# Designing a nanobody against a DUF861 domain-containing protein

The target is a DUF861 domain-containing protein from Alphaproteobacteria: MTETRLDYERDGTTYVGEWAADVGAWRVHYDEWEFCHVLEGVCELTPDGGAPQRYTAGDSFVIEPGFSGVWRVVEPMRKRFVVRIG

The starting nanobody, numbered sequentially along its chain like the target: QVQLVESGGGLVQAGGSLRLSCAASGIDFNLFAVAWYRQDPGKQRALVARISVLGETTYDDSVKGRFTISRDNAKNTVHLQMNSLKPEDTAVYYCNALDAFRKKEYWGQGTQVTVSS

The predicted pose of the binder on its target:
């Protein structure tokens, strides 16, 4: 289960909000740019053909357009994010 | 799987009102811009009203002051209140949902609105 709460939008191209998720894993593909700041929990992002990248509370990272791989939530997590489209 | 289901269409006399509803399953509308489109036979779908993710609305000039779009994210629904209906409002009305992030678009199957003279 995931929940997203948006609190800012601009020109249909920039969104800011908070995301929470329970334990699970799923495939993702990003056409958008996303900055993430982990507030709680643990996740691992595994790029296709690459090694898992693990993030926990206090970590920040960027997902570049073109990313494909698996998003795995290892411990129930929350993050703050900025998404830019286009 | 994603489904958008429109309801509330039907036959109404000119000057009357209808309330259309669009209920979603398989997606969470709070991340979607949602719109109503309408289509006359043989024509392309035309925008009627749109509501953004945070609630900003836009309307086609022909319906301003008569139609109101609203969203209820808790019930995962969007509504179109149609007042002062005219025969030219007769069309199939479609719910459209556009994912704010992935720009993925979903359509309902449509509901017929017929306004008699």
């Amino acid at each position: 289960m995931t929940e997203t709460r948006l609190d800012y939008e601009r020109d249909g191209t920039t969104y800011v909000g908070e995301w929470a998720a329970d334990v699970g894993a799923w495939r993702v593909h990003y056409d958008e740019w996303e900055f993430c700041h982990v507030l709680e929990g643990v996740c691992e992002l595994t790029p296709d053909g690459g090694a898992p990248q693990r993030y926990t509370a206090g970590d920040s990272f960027v997902i570049e357009p073109g990313f494909s791989g698996v998003w795995r939530v290892v411990e129930p997590m929350r993050k703050r994010f900025v998404v830019r489209i286009g | 799987q994603v489904q958008l289901v429109e309801s509330g269409g039907g036959l109404v006399q000119a000057g009357g009102s209808l309330r259309l509803s669009c209920a979603a399953s398989g997606i969470d509308f709070n991340l979607f811009a949602v719109a109503w489109y309408r289509q006359d036979p043989g024509k392309q779908r035309a925008l009627v009203a749109r509501i953004s993710v945070l609630g900003e609305t836009t309307y086609d000039d022909s319906v301003k002051g008569r139609f109101t779009i609203s969203r209820d994210n808790a019930k995962n629904t969007v509504h179109l209140q149609m007042n002062s209906l005219k025969p030219e409002d007769t069309a199939v009305y479609y719910c459209n949902a556009l994912d704010a992030f992935r720009k993925k678009e979903y359509w309902g199957q449509g509901t017929q609105v017929t306004v008699s003279s």

Every structure and binding outcome here is a computer prediction, and none has been measured in the lab.

Step 1. The first mutation is Leu54 to Phe, in the nanobody's CDR2 loop. The starting design has no reliable position on the target, so Leu54 has no contacts to report. Predicted affinity is lower with Phe, and Leu stays. The variant cannot be placed reliably either, which leaves the cost of the larger, aromatic side chain unexplained.

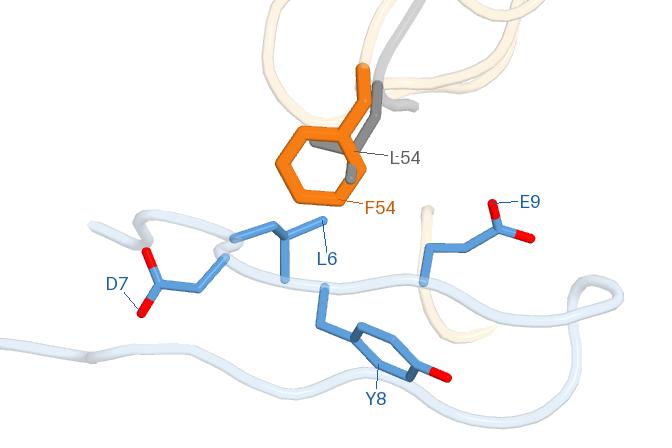
Leu54 to Phe near target residues Leu6 through Glu9, with the old side chain in gray, the new one in orange and the target's residues in blue. In every panel, a dashed line is a polar contact in that particular model; only those that persist from model to model count as bonds in the text.

Step 2. Also in CDR2 of the starting design, the mutation Ser52 to Ala changes a residue whose partners are unknown. This is predicted to diminish binding, so Ser is kept. Ala lacks the hydroxyl that lets Ser form hydrogen bonds, but with no dependable model of the complex, that is only a possible cause.

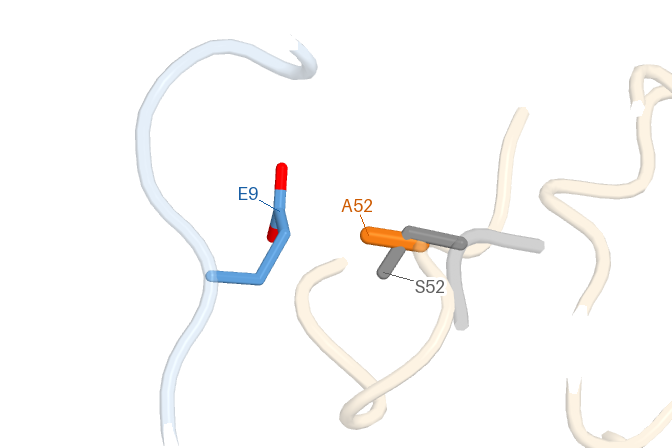
Ser52 to Ala, shown with the target's Glu9.

Step 3. In CDR3, Phe101 to Tyr adds a hydroxyl to a ring that has no established contacts. Predicted affinity decreases and the mutation is dropped. The nanobody's placement remains uncertain, so there are no contacts to explain the loss.

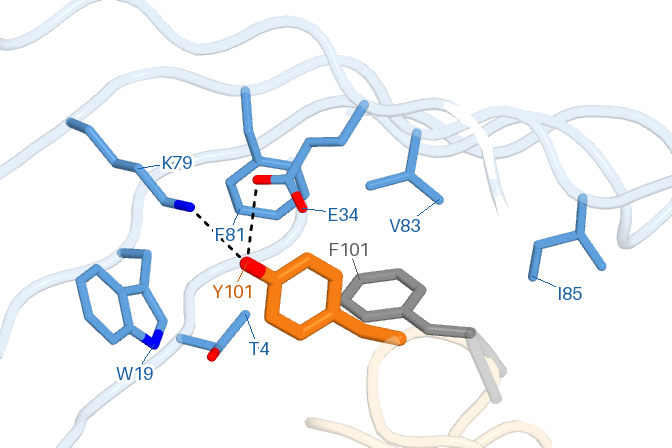
Phe101 to Tyr, with target residues including Trp19, Phe81, Val83 and Ile85.

Step 4. Back in CDR2, Glu56 to Lys reverses the charge of another residue with no known partners. The mutation is predicted to boost binding, and this becomes the best design so far. The nanobody now takes up a credible position, with Lys56 just grazing the target's Glu9. So light a contact suggests a broader electrostatic effect: a negative charge near an acidic stretch of the target has become a positive one.

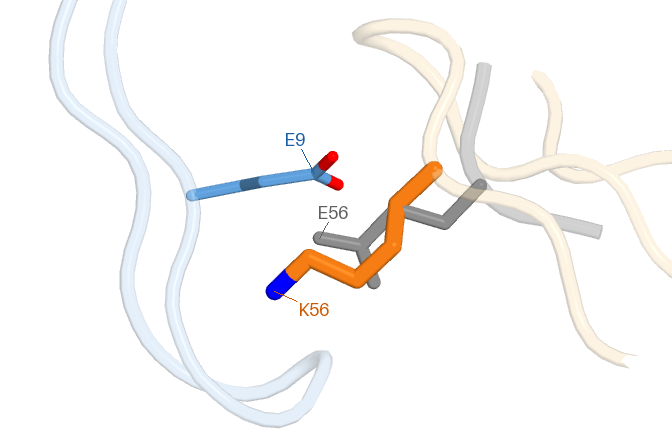
Glu56 to Lys beside the target's Glu9.

Step 5. With Lys56 in place, the next mutation is Leu54 to Glu. Leu54 lies along the target's Leu6, Asp7, Tyr8 and Glu9, and its backbone forms a hydrogen bond to Glu9. Predicted affinity is much lower, so Leu remains. The variant loses its defined position on the target. Glu probably gives up hydrophobic packing while also bringing a negative charge close to Asp7 and Glu9.

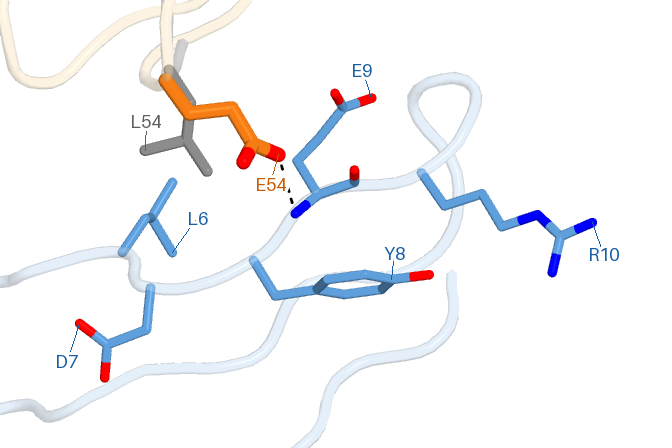
Leu54 to Glu, alongside target residues Leu6 through Arg10.

Step 6. Ala33 to Ile enlarges a CDR1 residue that makes no consistent contact with the target. Predicted affinity increases, and Ile33 joins Lys56 in the best design so far. The new side chain only brushes the target's Tyr15. It may fill a little space at the edge of the interface or steady the neighboring loops, but the contact alone says little.

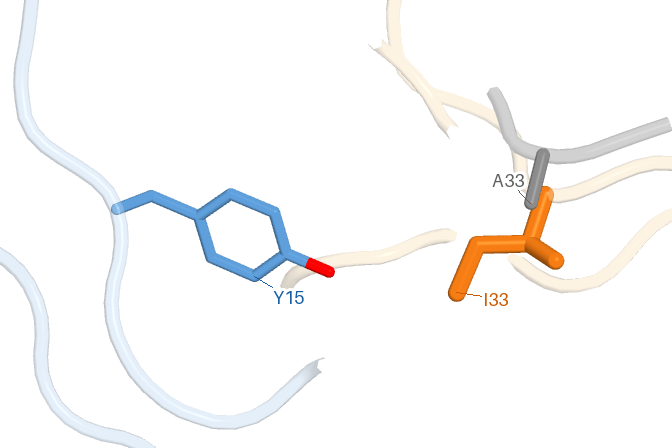
Ala33 to Ile, shown with the target's Tyr15.

Step 7. Val53, in CDR2, rests against the target's Leu6, and Val53 to Ile lengthens it by one carbon. Predicted affinity falls sharply, so the design keeps Val. The model can no longer place the nanobody with confidence. Since both residues are hydrophobic and branched, the likely problem is a snug site with no room to spare.

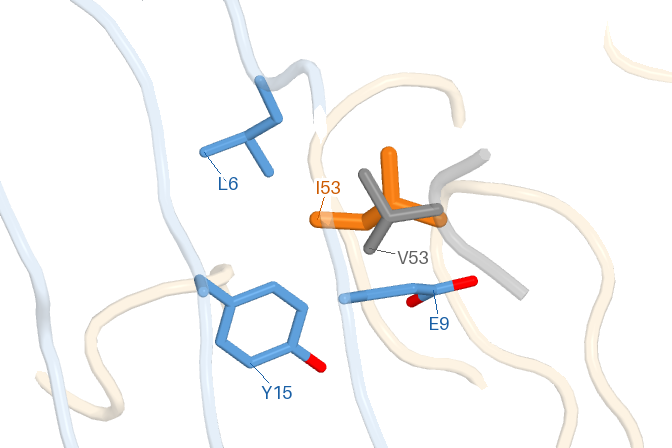
Val53 to Ile among the target's Leu6, Glu9 and Tyr15.

Step 8. Ala100 to Asp changes a small CDR3 residue that sits against the target's Tyr15. The mutation is predicted to diminish binding greatly and is discarded. No reliable arrangement of the complex survives. A methyl group suits an aromatic neighbor, whereas a carboxylate would probably have to shed water there with little in return.

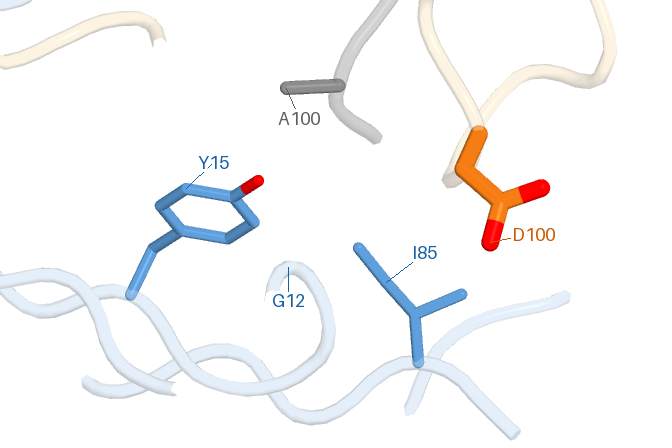
Ala100 to Asp, overlaid on the earlier design's pose, with the target's Gly12, Tyr15 and Ile85.

Step 9. In CDR1, Leu31 nestles against the target's Thr4 and Leu6. The mutation Leu31 to Asn keeps roughly the same size but makes the side chain polar. Predicted affinity is far lower, and Leu31 stays. The variant has no settled position on the target, which suggests that the hydrophobic contact helps anchor the nanobody.

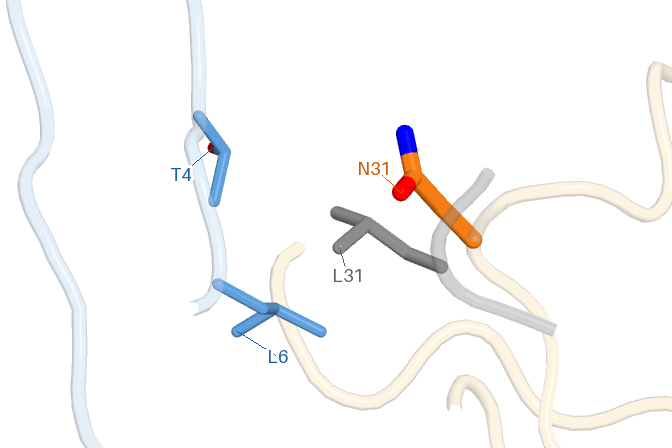
Leu31 to Asn next to the target's Thr4 and Leu6.

Step 10. Lys56 to Asn replaces the residue that lightly touches the target's Glu9 with a shorter, neutral one. Predicted affinity decreases steeply, so Lys is retained. Asn56 does hydrogen-bond to Glu9, and the nanobody's Lys103 gains a salt bridge to the target's Glu32. However, Leu54 comes off the target's Leu6, Arg102 loses its salt bridge to Glu32, and Lys103 loses its hydrogen bond to the backbone of the target's Gly12. With Lys ahead of both Glu and Asn, positive charge seems to matter more here than a direct hydrogen bond.

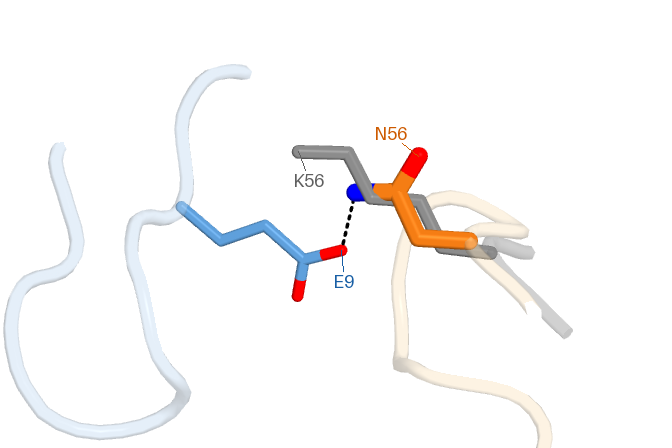
Lys56 to Asn, shown with the target's Glu9.

Step 11. Leu54 to Gln puts a polar but uncharged side chain where Leu covers the target strand from Leu6 to Glu9. Predicted affinity is much lower, and the mutation is set aside. As with Glu, the complex has no dependable structure. Charge repulsion cannot explain this case, so the loss of Leu's nonpolar surface looks like the shared cause.

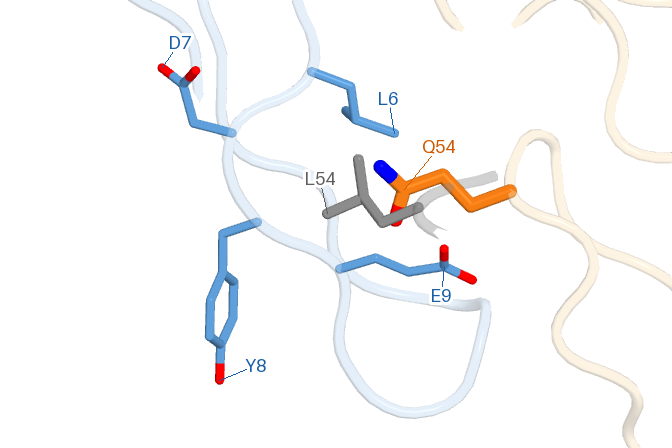
Leu54 to Gln along the target's Leu6, Asp7, Tyr8 and Glu9.

Step 12. Ile33 is in only glancing contact with the target's Tyr15, and Ile33 to Met makes it longer and more flexible. This is predicted to diminish binding, so Ile stays. Met grazes Tyr15 too, but CDR3 loses the Arg102 salt bridge to the target's Glu32, along with Lys103's hold on the Gly12 backbone and Ile85. Ile may outdo both Ala and Met because its stiff, branched shape supports that loop.

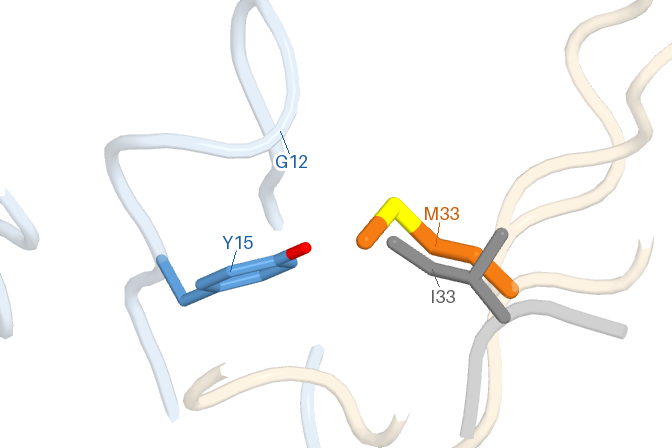
Ile33 to Met near the target's Gly12 and Tyr15.

Step 13. Phe101 now sits against the target's Leu6, Tyr15 and Phe81, and the mutation is Phe101 to Trp. Predicted affinity is higher, and Trp101 enters the best design so far. It packs against the target's Glu32, Phe81, Val83 and Ile85, and hydrogen-bonds to Glu32. Nearby, Arg102 trades its Glu32 salt bridge for a hydrogen bond to the Gly12 backbone, while Lys103 lets go of Gly12 and Ile85. The broader ring probably covers this hydrophobic patch better. Tyr, tried before the nanobody had a defined position, adds only a polar tip.

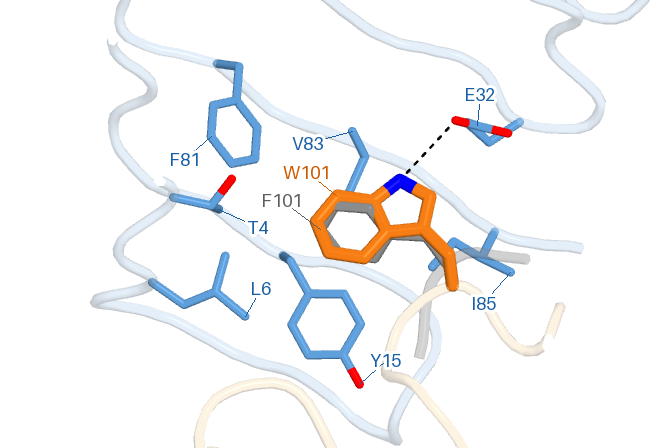
Phe101 to Trp, with target residues including Leu6, Tyr15, Glu32, Phe81, Val83 and Ile85.

Step 14. Leu54 to Lys brings a positive charge to the residue that spans the target's Leu6, Asp7, Tyr8 and Glu9. Predicted affinity drops a long way, and Leu is kept. Lys54 preserves the backbone hydrogen bond and packing with Glu9 but misses the rest of that stretch. Ile33 and Trp101 settle against the target's Tyr15 as Ala100 leaves it, and Trp101 gains Thr4 but loses Glu32. Even beside acidic residues, position 54 appears to need Leu's shape and hydrophobicity, as Phe, Glu, Gln and Lys all fall short.

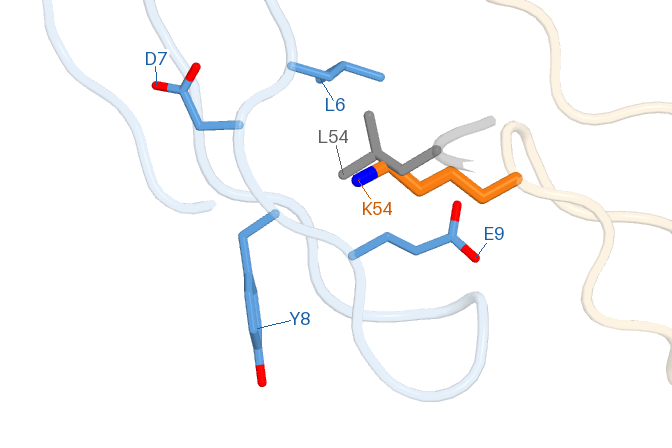
Leu54 to Lys beside target residues Leu6 through Glu9.

Step 15. Arg102, in CDR3, hydrogen-bonds to the backbone of the target's Gly12. Swapping Arg102 to Lys preserves the charge, yet predicted affinity is far lower, and Arg stays. The model no longer finds a convincing placement for the nanobody. Arg's longer reach and flat guanidinium group, which can donate hydrogen bonds in several directions, probably provide something that charge alone cannot.

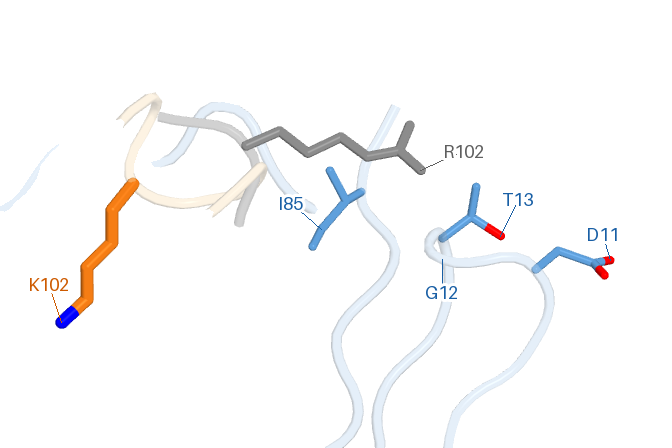
Arg102 to Lys, overlaid on the earlier design's pose, with the target's Asp11, Gly12, Thr13 and Ile85.

Step 16. Asp99 to His alters a CDR3 residue with no lasting target contact. Predicted affinity increases, making this the best design so far. His99 also stays clear of the target, but other contacts shift. Asn30 gains a hydrogen bond to the backbone of the target's Thr4, Trp101 reaches Tyr15, and Arg102 regains its salt bridge to Glu32. Hydrogen bonds are lost from the Val53 backbone to Glu9, from Trp101 to Glu32 and from Arg102 to Gly12. The benefit seems indirect, perhaps from reshaping the loop or removing a negative charge near an acidic surface.

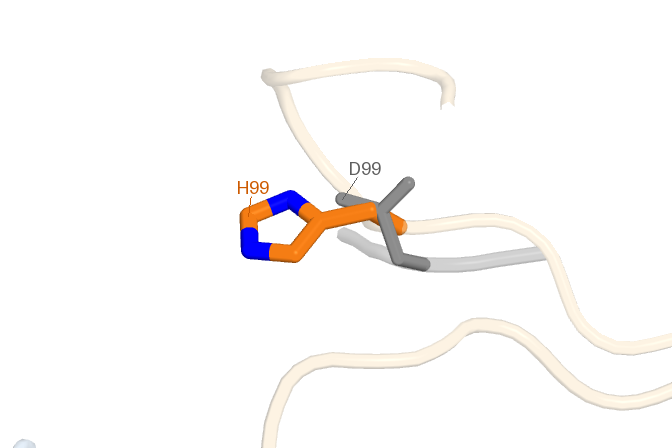
Asp99 to His, with no target residue close enough to be drawn.

Step 17. Val53 to Tyr places a large ring where Val meets the target's Leu6. The mutation is predicted to diminish binding severely and is not kept. Tyr53 contacts both Leu6 and Tyr15, but Leu31 loses the target's Leu6, Trp101 loses Phe81, and the Arg102 salt bridge to Glu32 breaks. Together with the Ile result, this suggests that extra bulk here pushes the other anchors out of place.

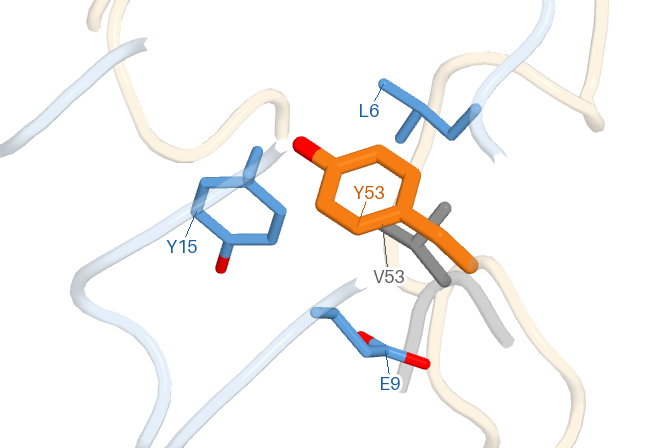
Val53 to Tyr, shown with the target's Leu6, Glu9 and Tyr15.

Step 18. Asn30, in CDR1, forms a hydrogen bond to the backbone of the target's Thr4, and the mutation is Asn30 to His. Predicted affinity is essentially unchanged, so the best design so far keeps Asn. His makes the same bond, which suggests that either polar side chain can do this job.

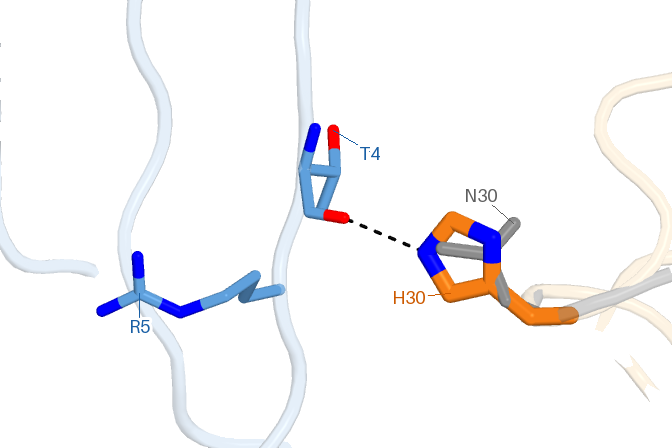
Asn30 to His beside the target's Thr4 and Arg5.

Step 19. Asp28 to Glu lengthens a CDR1 residue that has no regular contact with the target. Predicted affinity is higher, and the mutation is kept. Glu28 forms a hydrogen bond to the backbone of the target's Thr4. The charge is the same, so the extra methylene probably supplies the reach that Asp lacked.

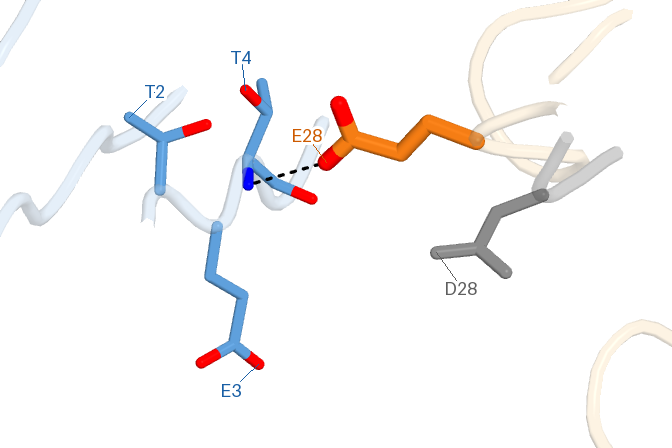
Asp28 to Glu near the target's Thr2, Glu3 and Thr4.

The best design overall carries Asp28 to Glu, Ala33 to Ile, Glu56 to Lys, Asp99 to His and Phe101 to Trp. Its predicted affinity is far higher than that of the starting nanobody, and its interface is modelled with confidence.

Its sequence is: QVQLVESGGGLVQAGGSLRLSCAASGIEFNLFIVAWYRQDPGKQRALVARISVLGKTTYDDSVKGRFTISRDNAKNTVHLQMNSLKPEDTAVYYCNALHAWRKKEYWGQGTQVTVSS

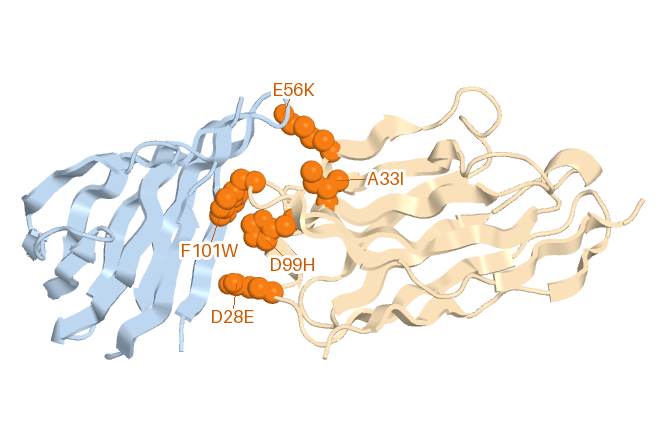
The whole final complex, with the target in pale blue, the nanobody in pale orange and the side chains that differ from the start as orange spheres.

The predictions favor a binder that covers the target's hydrophobic strand surface with closely fitted side chains. The target's Leu6 is the hub, contacted by the nanobody's Leu31, Val53, Leu54 and Trp101. Positions 31 and 54 do best with Leu, position 53 with compact Val, and position 100 with small Ala against the target's Tyr15. Position 101 favors the broad ring of Trp, which also reaches Tyr15, Glu32, Phe81 and Val83.

Around this core, the predictions favor polar partners in specific places. Glu28 and either Asn or His at position 30 hydrogen-bond to the backbone of the target's Thr4. Ser52 and the Leu54 backbone hydrogen-bond to the target's Glu9, with positively charged Lys56 alongside, and Arg102 pairs with the target's Glu32. Ile33 and His99 seem to help indirectly.

The changes to avoid, by these predictions, are polar or charged replacements at 31, 54 and 100, extra bulk at 53, Glu or Asn at 56, and Lys in place of Arg102. A new contact is also a poor trade when it comes, as with Tyr53 and Asn56, at the expense of the existing anchors.